The target was the antitoxin Xre/MbcA/ParS-like toxin-binding domain-containing protein from Dyella.

Target sequence: MDSSLISDCAAHVLSIAENLSGDHDRAVAWLKESLATFDGKSALELIAEGRTDAVLRYLASIESGYVG

Starting nanobody, numbered sequentially along the chain: QVQLVETGGGLVQTGGSLRLSCKASGRTDNIVYMGWFRQAPGKERDFVAKIRWSTGSTTYADSVKGRFTISRDNASNMVYLLMNNLKPEDTAVYYCAAITLGSDEPIGPNGYHYWGQGTQVTVSS

The predicted pose of the binder on its target:
Amino acid sequence: MDSSLISDCAAHVLSIAENLSGDHDRAVAWLKESLATFDGKSALELIAEGRTDAVLRYLASIESGYVG
Amino acid sequence: QVQLVETGGGLVQTGGSLRLSCKASGRTDNIVYMGWFRQAPGKERDFVAKIRWSTGSTTYADSVKGRFTISRDNASNMVYLLMNNLKPEDTAVYYCAAITLGSDEPIGPNGYHYWGQGTQVTVSS
Repeated sequence: MDSSLISDCAAHVLSIAENLSGDHDRAVAWLKESLATFDGKSALELIAEGRTDAVLRYLASIESGYVG
Repeated sequence: QVQLVETGGGLVQTGGSLRLSCKASGRTDNIVYMGWFRQAPGKERDFVAKIRWSTGSTTYADSVKGRFTISRDNASNMVYLLMNNLKPEDTAVYYCAAITLGSDEPIGPNGYHYWGQGTQVTVSS
């Protein structure tokens, strides 16, 4: 995976997470956080593995705030 | 990681008003949405209202639009539901719920991860 592409993916995901949390530092902390929903990996690790789509699907589910 | 406690339920007459409160505690710095749901006897839990924590943007179920108002106080980690012009069909247990960025638990009913114990609202004829 090209490191420039990984950086672009991370920036895109960070922008979305920052919009959701309302705070840049919290979004950065989240990017590095291990989550069970990511099988113990962080969003950043999934991005590095070429799995940015899984991270984006997770963020979309959070953003939707399901209304039934 | 987030604990939610509802207060303010009670018995009220048709046409009356009631304000519910929900206190969030624990890891509250990553809340994305807070919402209210309700469950009438023998029915599934239904969406009532939600508020985007960072912006204050609100969404309501059609059945409560114009009658109910959700609001928040970020400083005290409180969310409120002001219920006006109450009807017998509003009788239910009302639940406060939250979505956080970084929720690690399985997605619960309606996609919300954290839930309070609920508070009873009874609207008499």

All structures and binding changes described here were computed, and none was measured experimentally.

## Mutant 1

The starting nanobody served as the first reference. R27P/L101T/G102K altered its R27 salt bridge to target E33, its L101 contact with target A17 and W30, and G102, whose backbone hydrogen-bonded to target Y58. Predicted affinity fell sharply. No reliable pose emerged, but losing a charge pair and a hydrophobic contact together was a plausible cause.

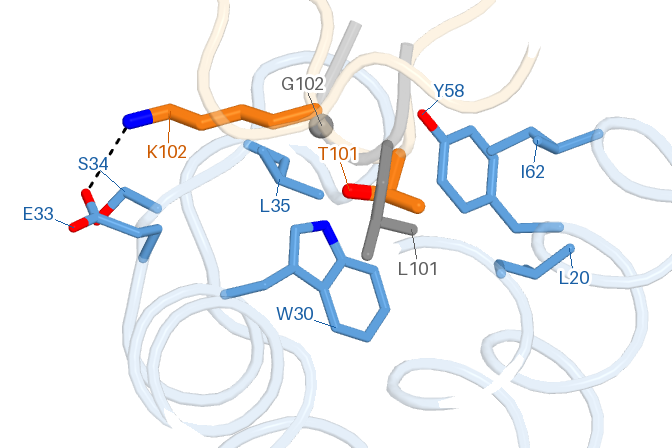
L101T and G102K near target W30, E33 and Y58, with old side chains gray, new ones orange and target residues blue. These views use one predicted model apiece and draw its polar contacts as dashes; the text goes by what most predictions agree on, which may be fewer bonds.

## Mutant 2

In Y33K/S54W/T100V, the original tyrosine lay against target E63 and G65 and hydrogen-bonded to the E63 backbone. The serine grazed target N19 through G22, and the threonine Y58 and I62. The mutations were predicted to weaken binding. The geometry was uncertain, though lysine may have replaced the aromatic ring poorly.

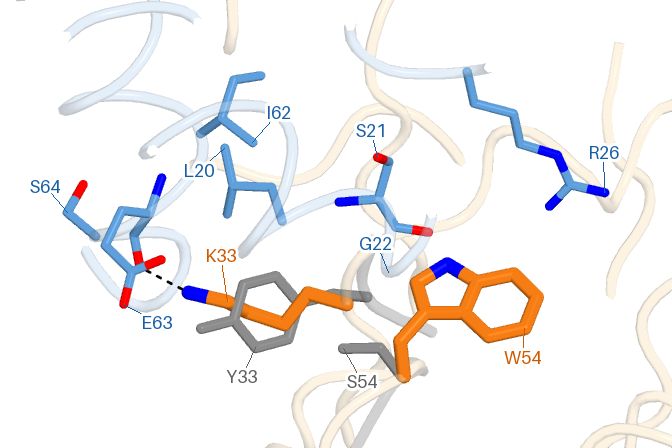
Y33K and S54W beside target L20, S21, G22 and E63.

## Mutant 3

Y33A/I99V/G111K changed the same tyrosine, an isoleucine resting on target I62 and G65, and a glycine skimming target Y66. The set was predicted to be neutral and was not kept. Nanobody A33 had no steady partner, V99 retained target I62, and K111 met target Y66. That gain may have offset the losses, which included hydrogen bonds from nanobody R52 to target N19.

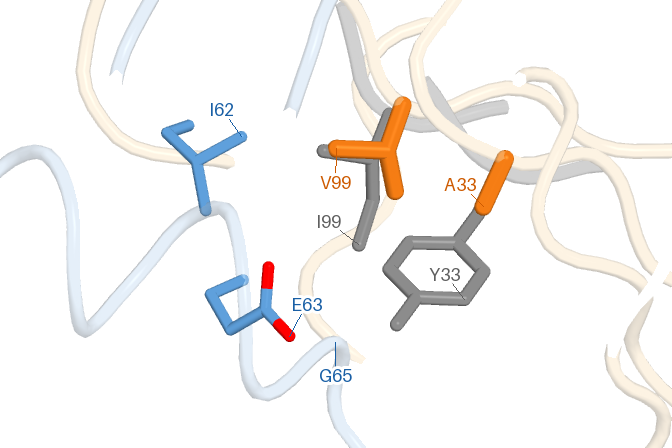
I99V and Y33A with target I62, E63 and G65.

## Mutant 4

R27H/N110W/G111L replaced the arginine paired with target E33 and two residues at the edge of target Y66. This was predicted to destabilize the complex. Without a dependable pose, the loss of charge could not be separated from the added bulk.

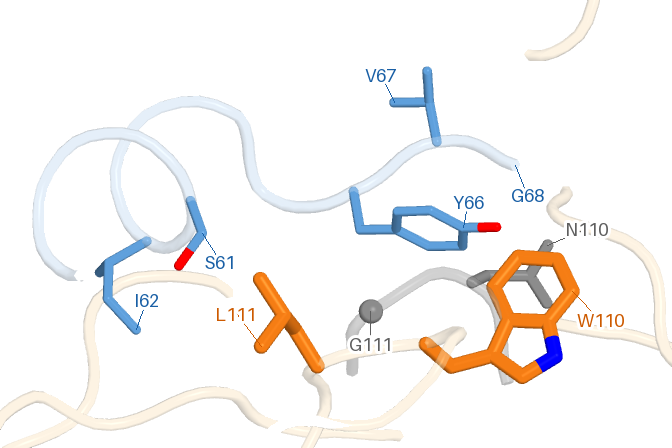
N110W and G111L near target Y66, V67 and G68.

## Mutant 5

Y33V/I99V/S103G shortened the two side chains flanking target G65 and a serine whose backbone bonded to target Y58. Predicted affinity rose, and this mutant became the reference.

Both valines met target Y66, while nanobody G103 kept the Y58 bond and added a backbone bond to target T37. Nanobody K50 shifted its hydrogen bonding from target S64 and G65 to G68. Glycine's flexibility may have helped the CDR3 loop settle. Since neutral mutant 3 also carried I99V, that mutation alone was an unlikely explanation.

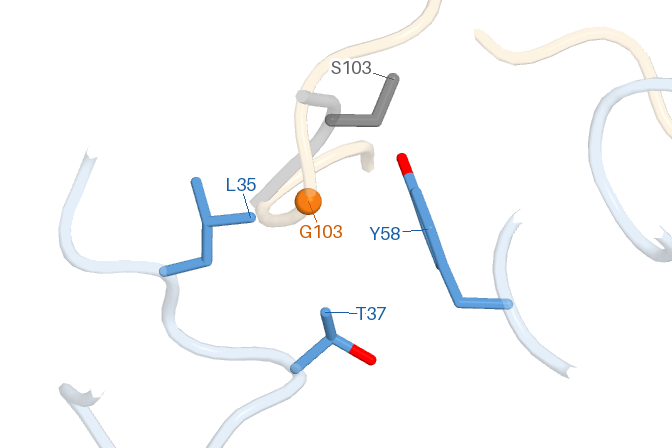
S103G with target L35, T37 and Y58.

## Mutant 6

Before E105Q/Y112F/H113Q, the glutamate hydrogen-bonded to target Y58, the tyrosine contacted target Y66 and bonded to the V67 backbone, and the histidine brushed target I62. The combination was predicted to be deleterious. None of the replacements held a steady contact, suggesting that the lost hydrogen bonds were not made up for.

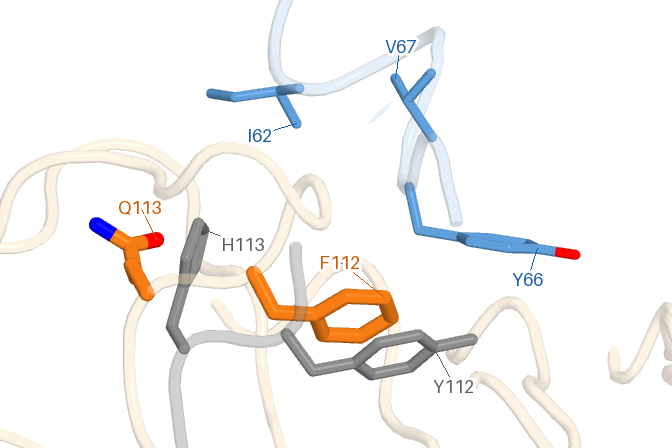
Y112F and H113Q near target I62, Y66 and V67.

## Mutant 7

I107V/N110D changed an isoleucine with no steady target partner and an asparagine joined backbone to backbone with target V67. The pair was predicted to strengthen binding and was carried into the reference. The aspartate kept the same contacts, the valine made no lasting ones, and the bond from nanobody G103 to target T37 disappeared. The contacts did not explain the gain.

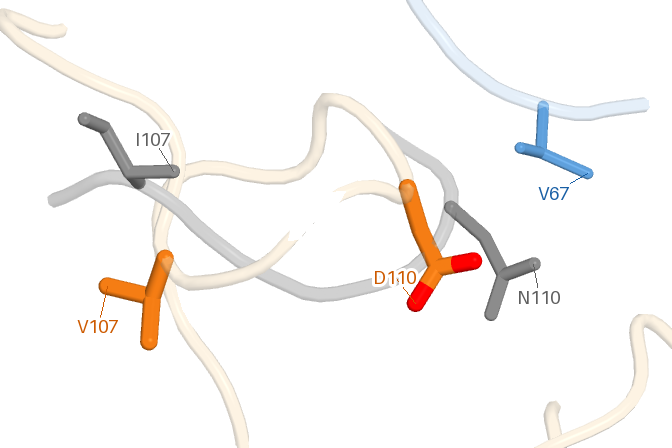
N110D and I107V with target V67.

## Mutant 8

V33H/R52W/G103N replaced a valine against target Y66, an arginine salt-bridged to target E63, and the glycine bonded to target Y58. It was predicted to be severely damaging. The nanobody could not be placed reliably, but tryptophan cannot form arginine's salt bridge, and the other mutations may have caused crowding.

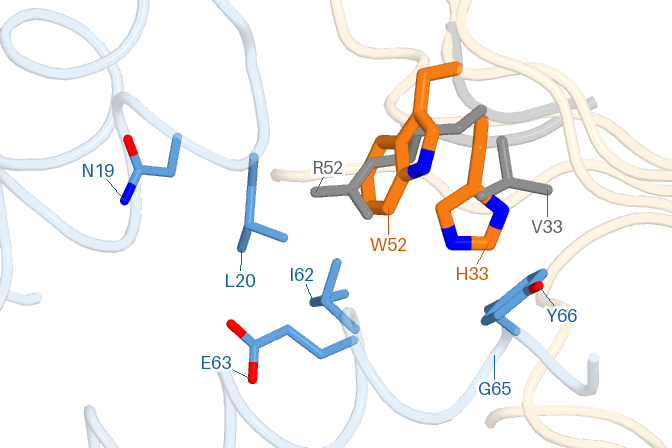
R52W and V33H among target N19, E63 and Y66.

## Mutant 9

In T100V/Y112F/H113Q, the outgoing tyrosine contacted target Y66 and V67 and bonded to the V67 backbone. The threonine lightly touched target Y58 and I62, and the histidine I62. The mutations were predicted to stabilize the complex, and all three entered the reference.

The new side chains made only faint contacts, but nanobody N30, in CDR1, gained hydrogen bonds to target S21 and R26 as framework contacts with target V67 and G68 fell away. The benefit may therefore have come from a shift in docking. Y112F/H113Q had also appeared in the unfavorable mutant 6, so the accompanying mutations evidently mattered.

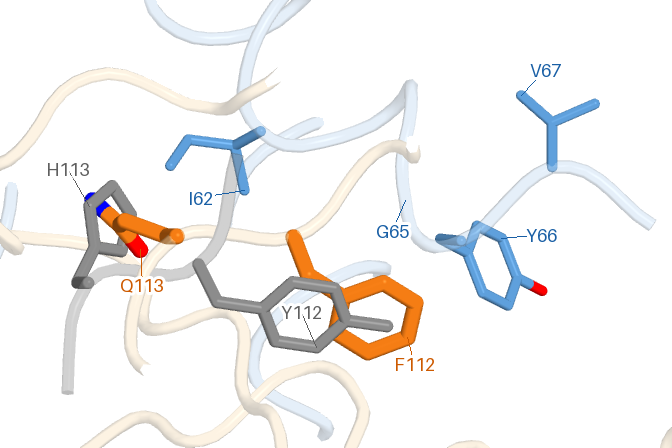
Y112F and H113Q beside target I62, G65, Y66 and V67.

## Mutant 10

V32F/L101W enlarged a valine nestled against target L20 and Y66 and the leucine against target A17 and W30. Predicted affinity fell steeply. No trustworthy pose remained; these hydrophobic sites may have lacked room for aromatic rings.

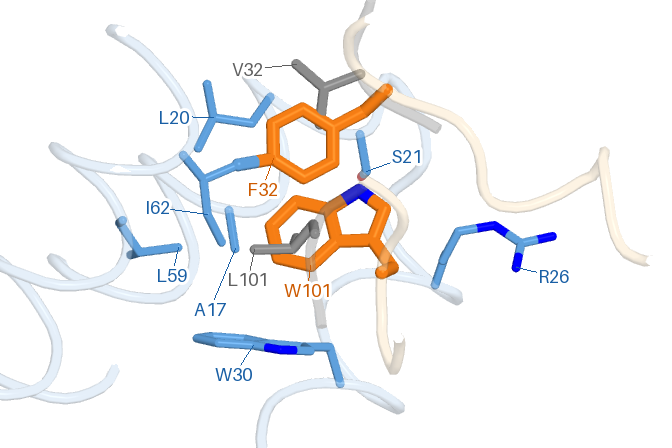
L101W and V32F among target A17, L20, W30 and I62.

## Mutant 11

S54P/D104Y/G111D changed a serine bordering target N19, S21 and G22, an aspartate bordering target A36 and T37, and a glycine backbone-bonded to target G65. Binding was predicted to weaken. The proline settled against target S21, G22 and Y66, but nanobody D111 lost the G65 bond and R52 traded its bonds to target N19 for others. The new contacts apparently did not repay those losses.

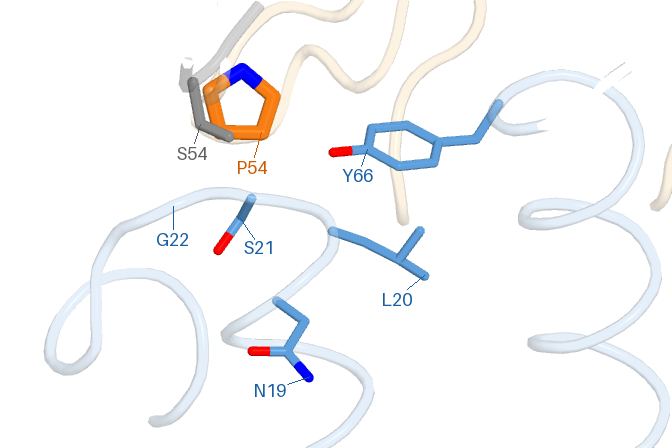
S54P with target N19, S21, G22 and Y66.

## Mutant 12

D29G/R52L/L101V replaced an aspartate whose backbone bonded to target R26, an arginine bonded to target N19 and Y66, and the leucine at target A17 and W30. This was predicted to destabilize the complex greatly. The structure was unresolved, but leucine lacks arginine's side-chain hydrogen-bond donors, and valine may have been too short for the hydrophobic site.

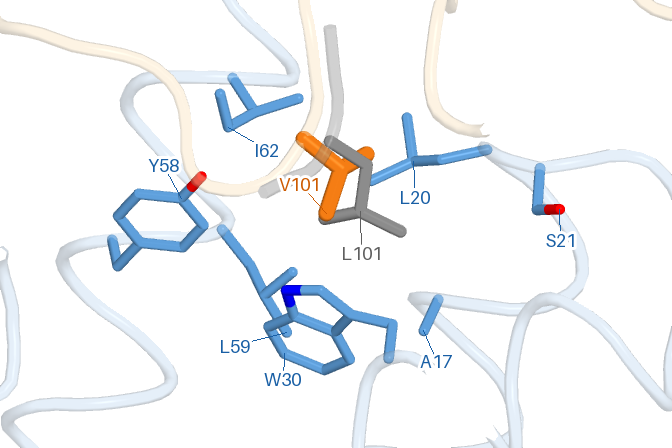
L101V laid onto the reference pose, near target A17, W30 and L59.

## Mutant 13

V100S/E105R/V107I altered a valine glancing off target Y58 and I62, a glutamate without a steady partner, and a valine seated on target S61 and I62. The set was predicted to be strongly deleterious. The restored isoleucine kept only I62, and nanobody N30 lost its bonds to target S21 and R26. The CDR3 mutations may thus have disturbed how CDR1 docked.

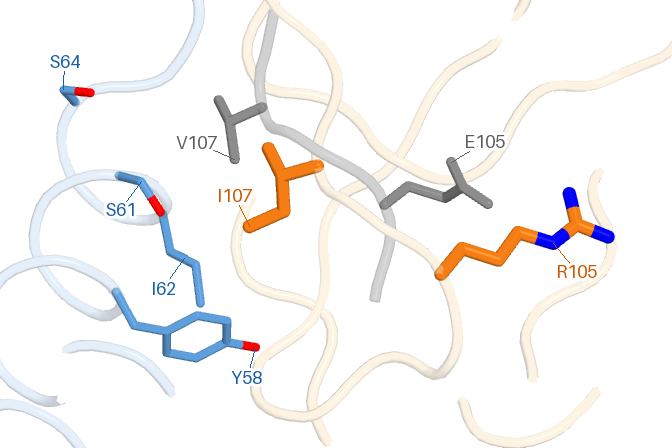
V107I and E105R near target Y58, S61 and I62.

## Mutant 14

R27M/V33I/S54T changed the salt-bridge partner of target E33, a valine just reaching target G65 and Y66, and the serine near target G22. Predicted affinity fell. The isoleucine and threonine made closer contact with G65 and G22, respectively, but the methionine scarcely reached E33. The lost charge pair probably outweighed the extra packing.

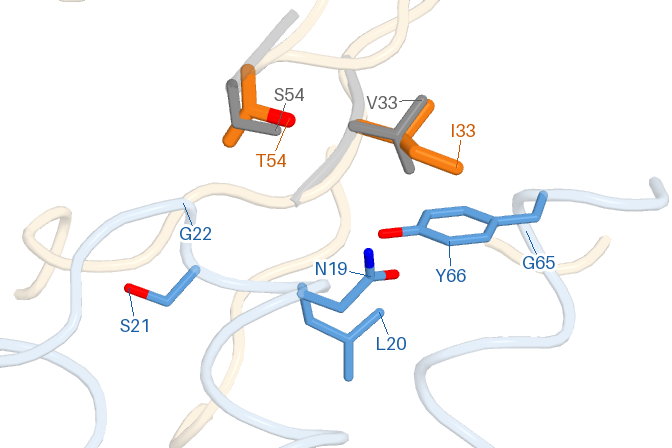
S54T and V33I beside target G22, G65 and Y66.

## Mutant 15

D104G/V107Y replaced the aspartate skirting target A36 and T37 and the valine on target S61 and I62. The pair was predicted to weaken binding substantially. Neither new residue held a contact, and nanobody N30 and R52 both lost hydrogen bonds. Tyrosine may not have fitted the valine's place, or glycine may have loosened the loop.

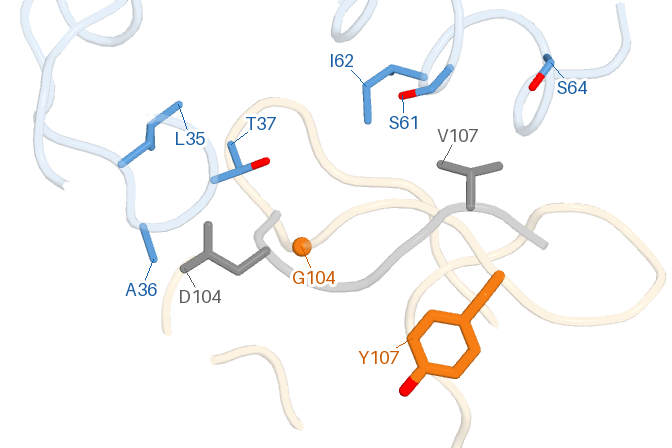
V107Y and D104G with target A36, T37, S61 and I62.

## Mutant 16

D29W/L101F/G102F put aromatic rings at positions that had contacted target R26, the A17/W30 patch and Y58, respectively. It was predicted to be highly damaging. No convincing pose was found, although crowding around nanobody position 101 would agree with mutant 10.

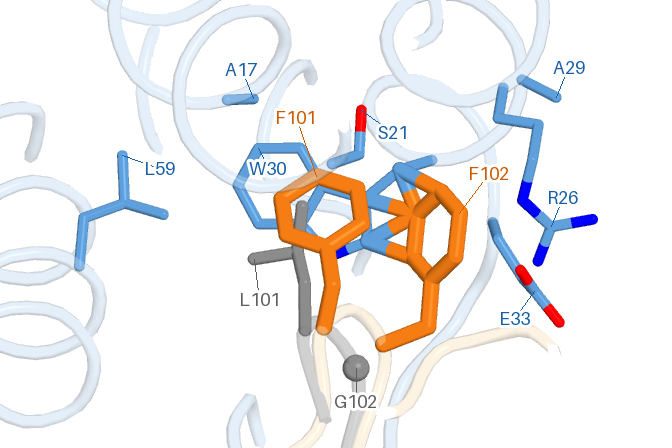
L101F and G102F among target A17, W30 and E33.

## Mutant 17

N30L/L101P/G102N changed the asparagine bonded to target S21 and R26, along with the same leucine and glycine. A large fall in affinity was predicted. The binding geometry was unclear, but leucine cannot make asparagine's side-chain hydrogen bonds, and proline may have distorted CDR3.

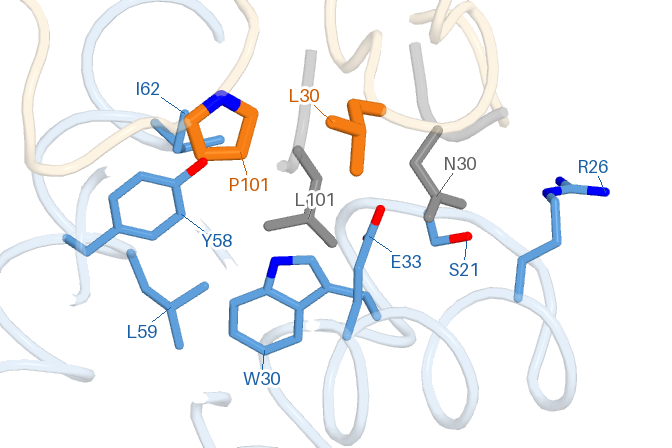
L101P and N30L laid onto the reference pose, near target S21, R26 and W30.

## Mutant 18

S54T/G102R/D104T altered the glycine bonded to target Y58 and two peripheral residues, near target G22 and A36. The complex was predicted to be markedly destabilized, and no reliable pose emerged. As with the other replacements of nanobody G102, there may have been no space for a side chain.

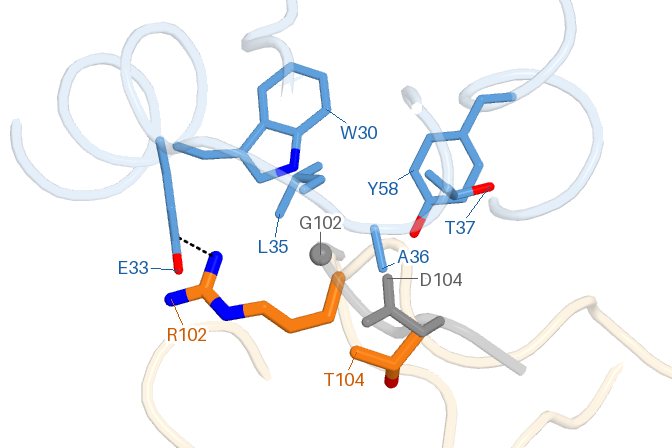
G102R and D104T beside target W30, A36, T37 and Y58.

## What the predictions favored

Mutant 9 was the best design overall, carrying Y33V/I99V/T100V/S103G/I107V/N110D/Y112F/H113Q. Its predicted affinity was far above that of the starting nanobody, and its interface was modelled with moderate confidence.

Final sequence: QVQLVETGGGLVQTGGSLRLSCKASGRTDNIVVMGWFRQAPGKERDFVAKIRWSTGSTTYADSVKGRFTISRDNASNMVYLLMNNLKPEDTAVYYCAAVVLGGDEPVGPDGFQYWGQGTQVTVSS

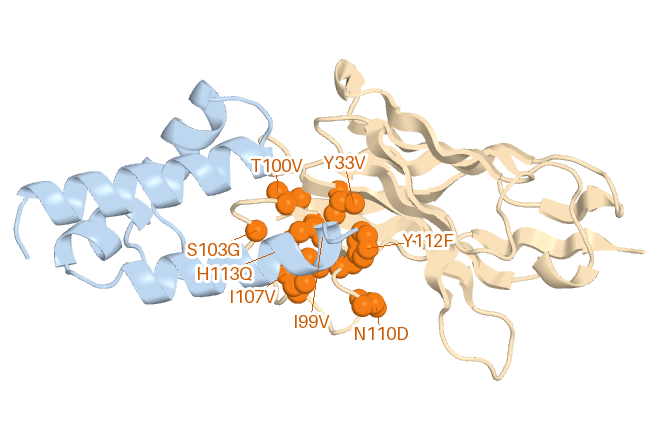
The final complex, with the target pale blue, the nanobody pale orange and side chains that differ from the start as orange spheres.

Because mutations always came in groups, preferences at single positions remain inferences. The clearest was for nanobody L101, a medium-sized aliphatic residue against target A17 and W30, followed by glycines at 102 and 103 whose backbones bonded to target Y58. Every mutant that replaced L101 or G102 was predicted to bind far more weakly.

Around this core, the predictions favored compact hydrophobic side chains: nanobody V32 against target L20 and Y66, V99 against target I62, and V107 against target S61 and I62. They also favored specific polar partners: nanobody R27 for target E33, N30 for target S21 and R26, and R52 for target N19 and Y66. Nanobody K50, never mutated, bonded to the target backbone at G65 and V67, while the backbones of nanobody D29 and G111 held target R26 and G65.

The changes to avoid, by these predictions, were aromatic bulk at nanobody positions 32, 101 and 107, a side chain at 102, and trading the charged or hydrogen-bonding residues at 27, 30 and 52 for hydrophobic ones.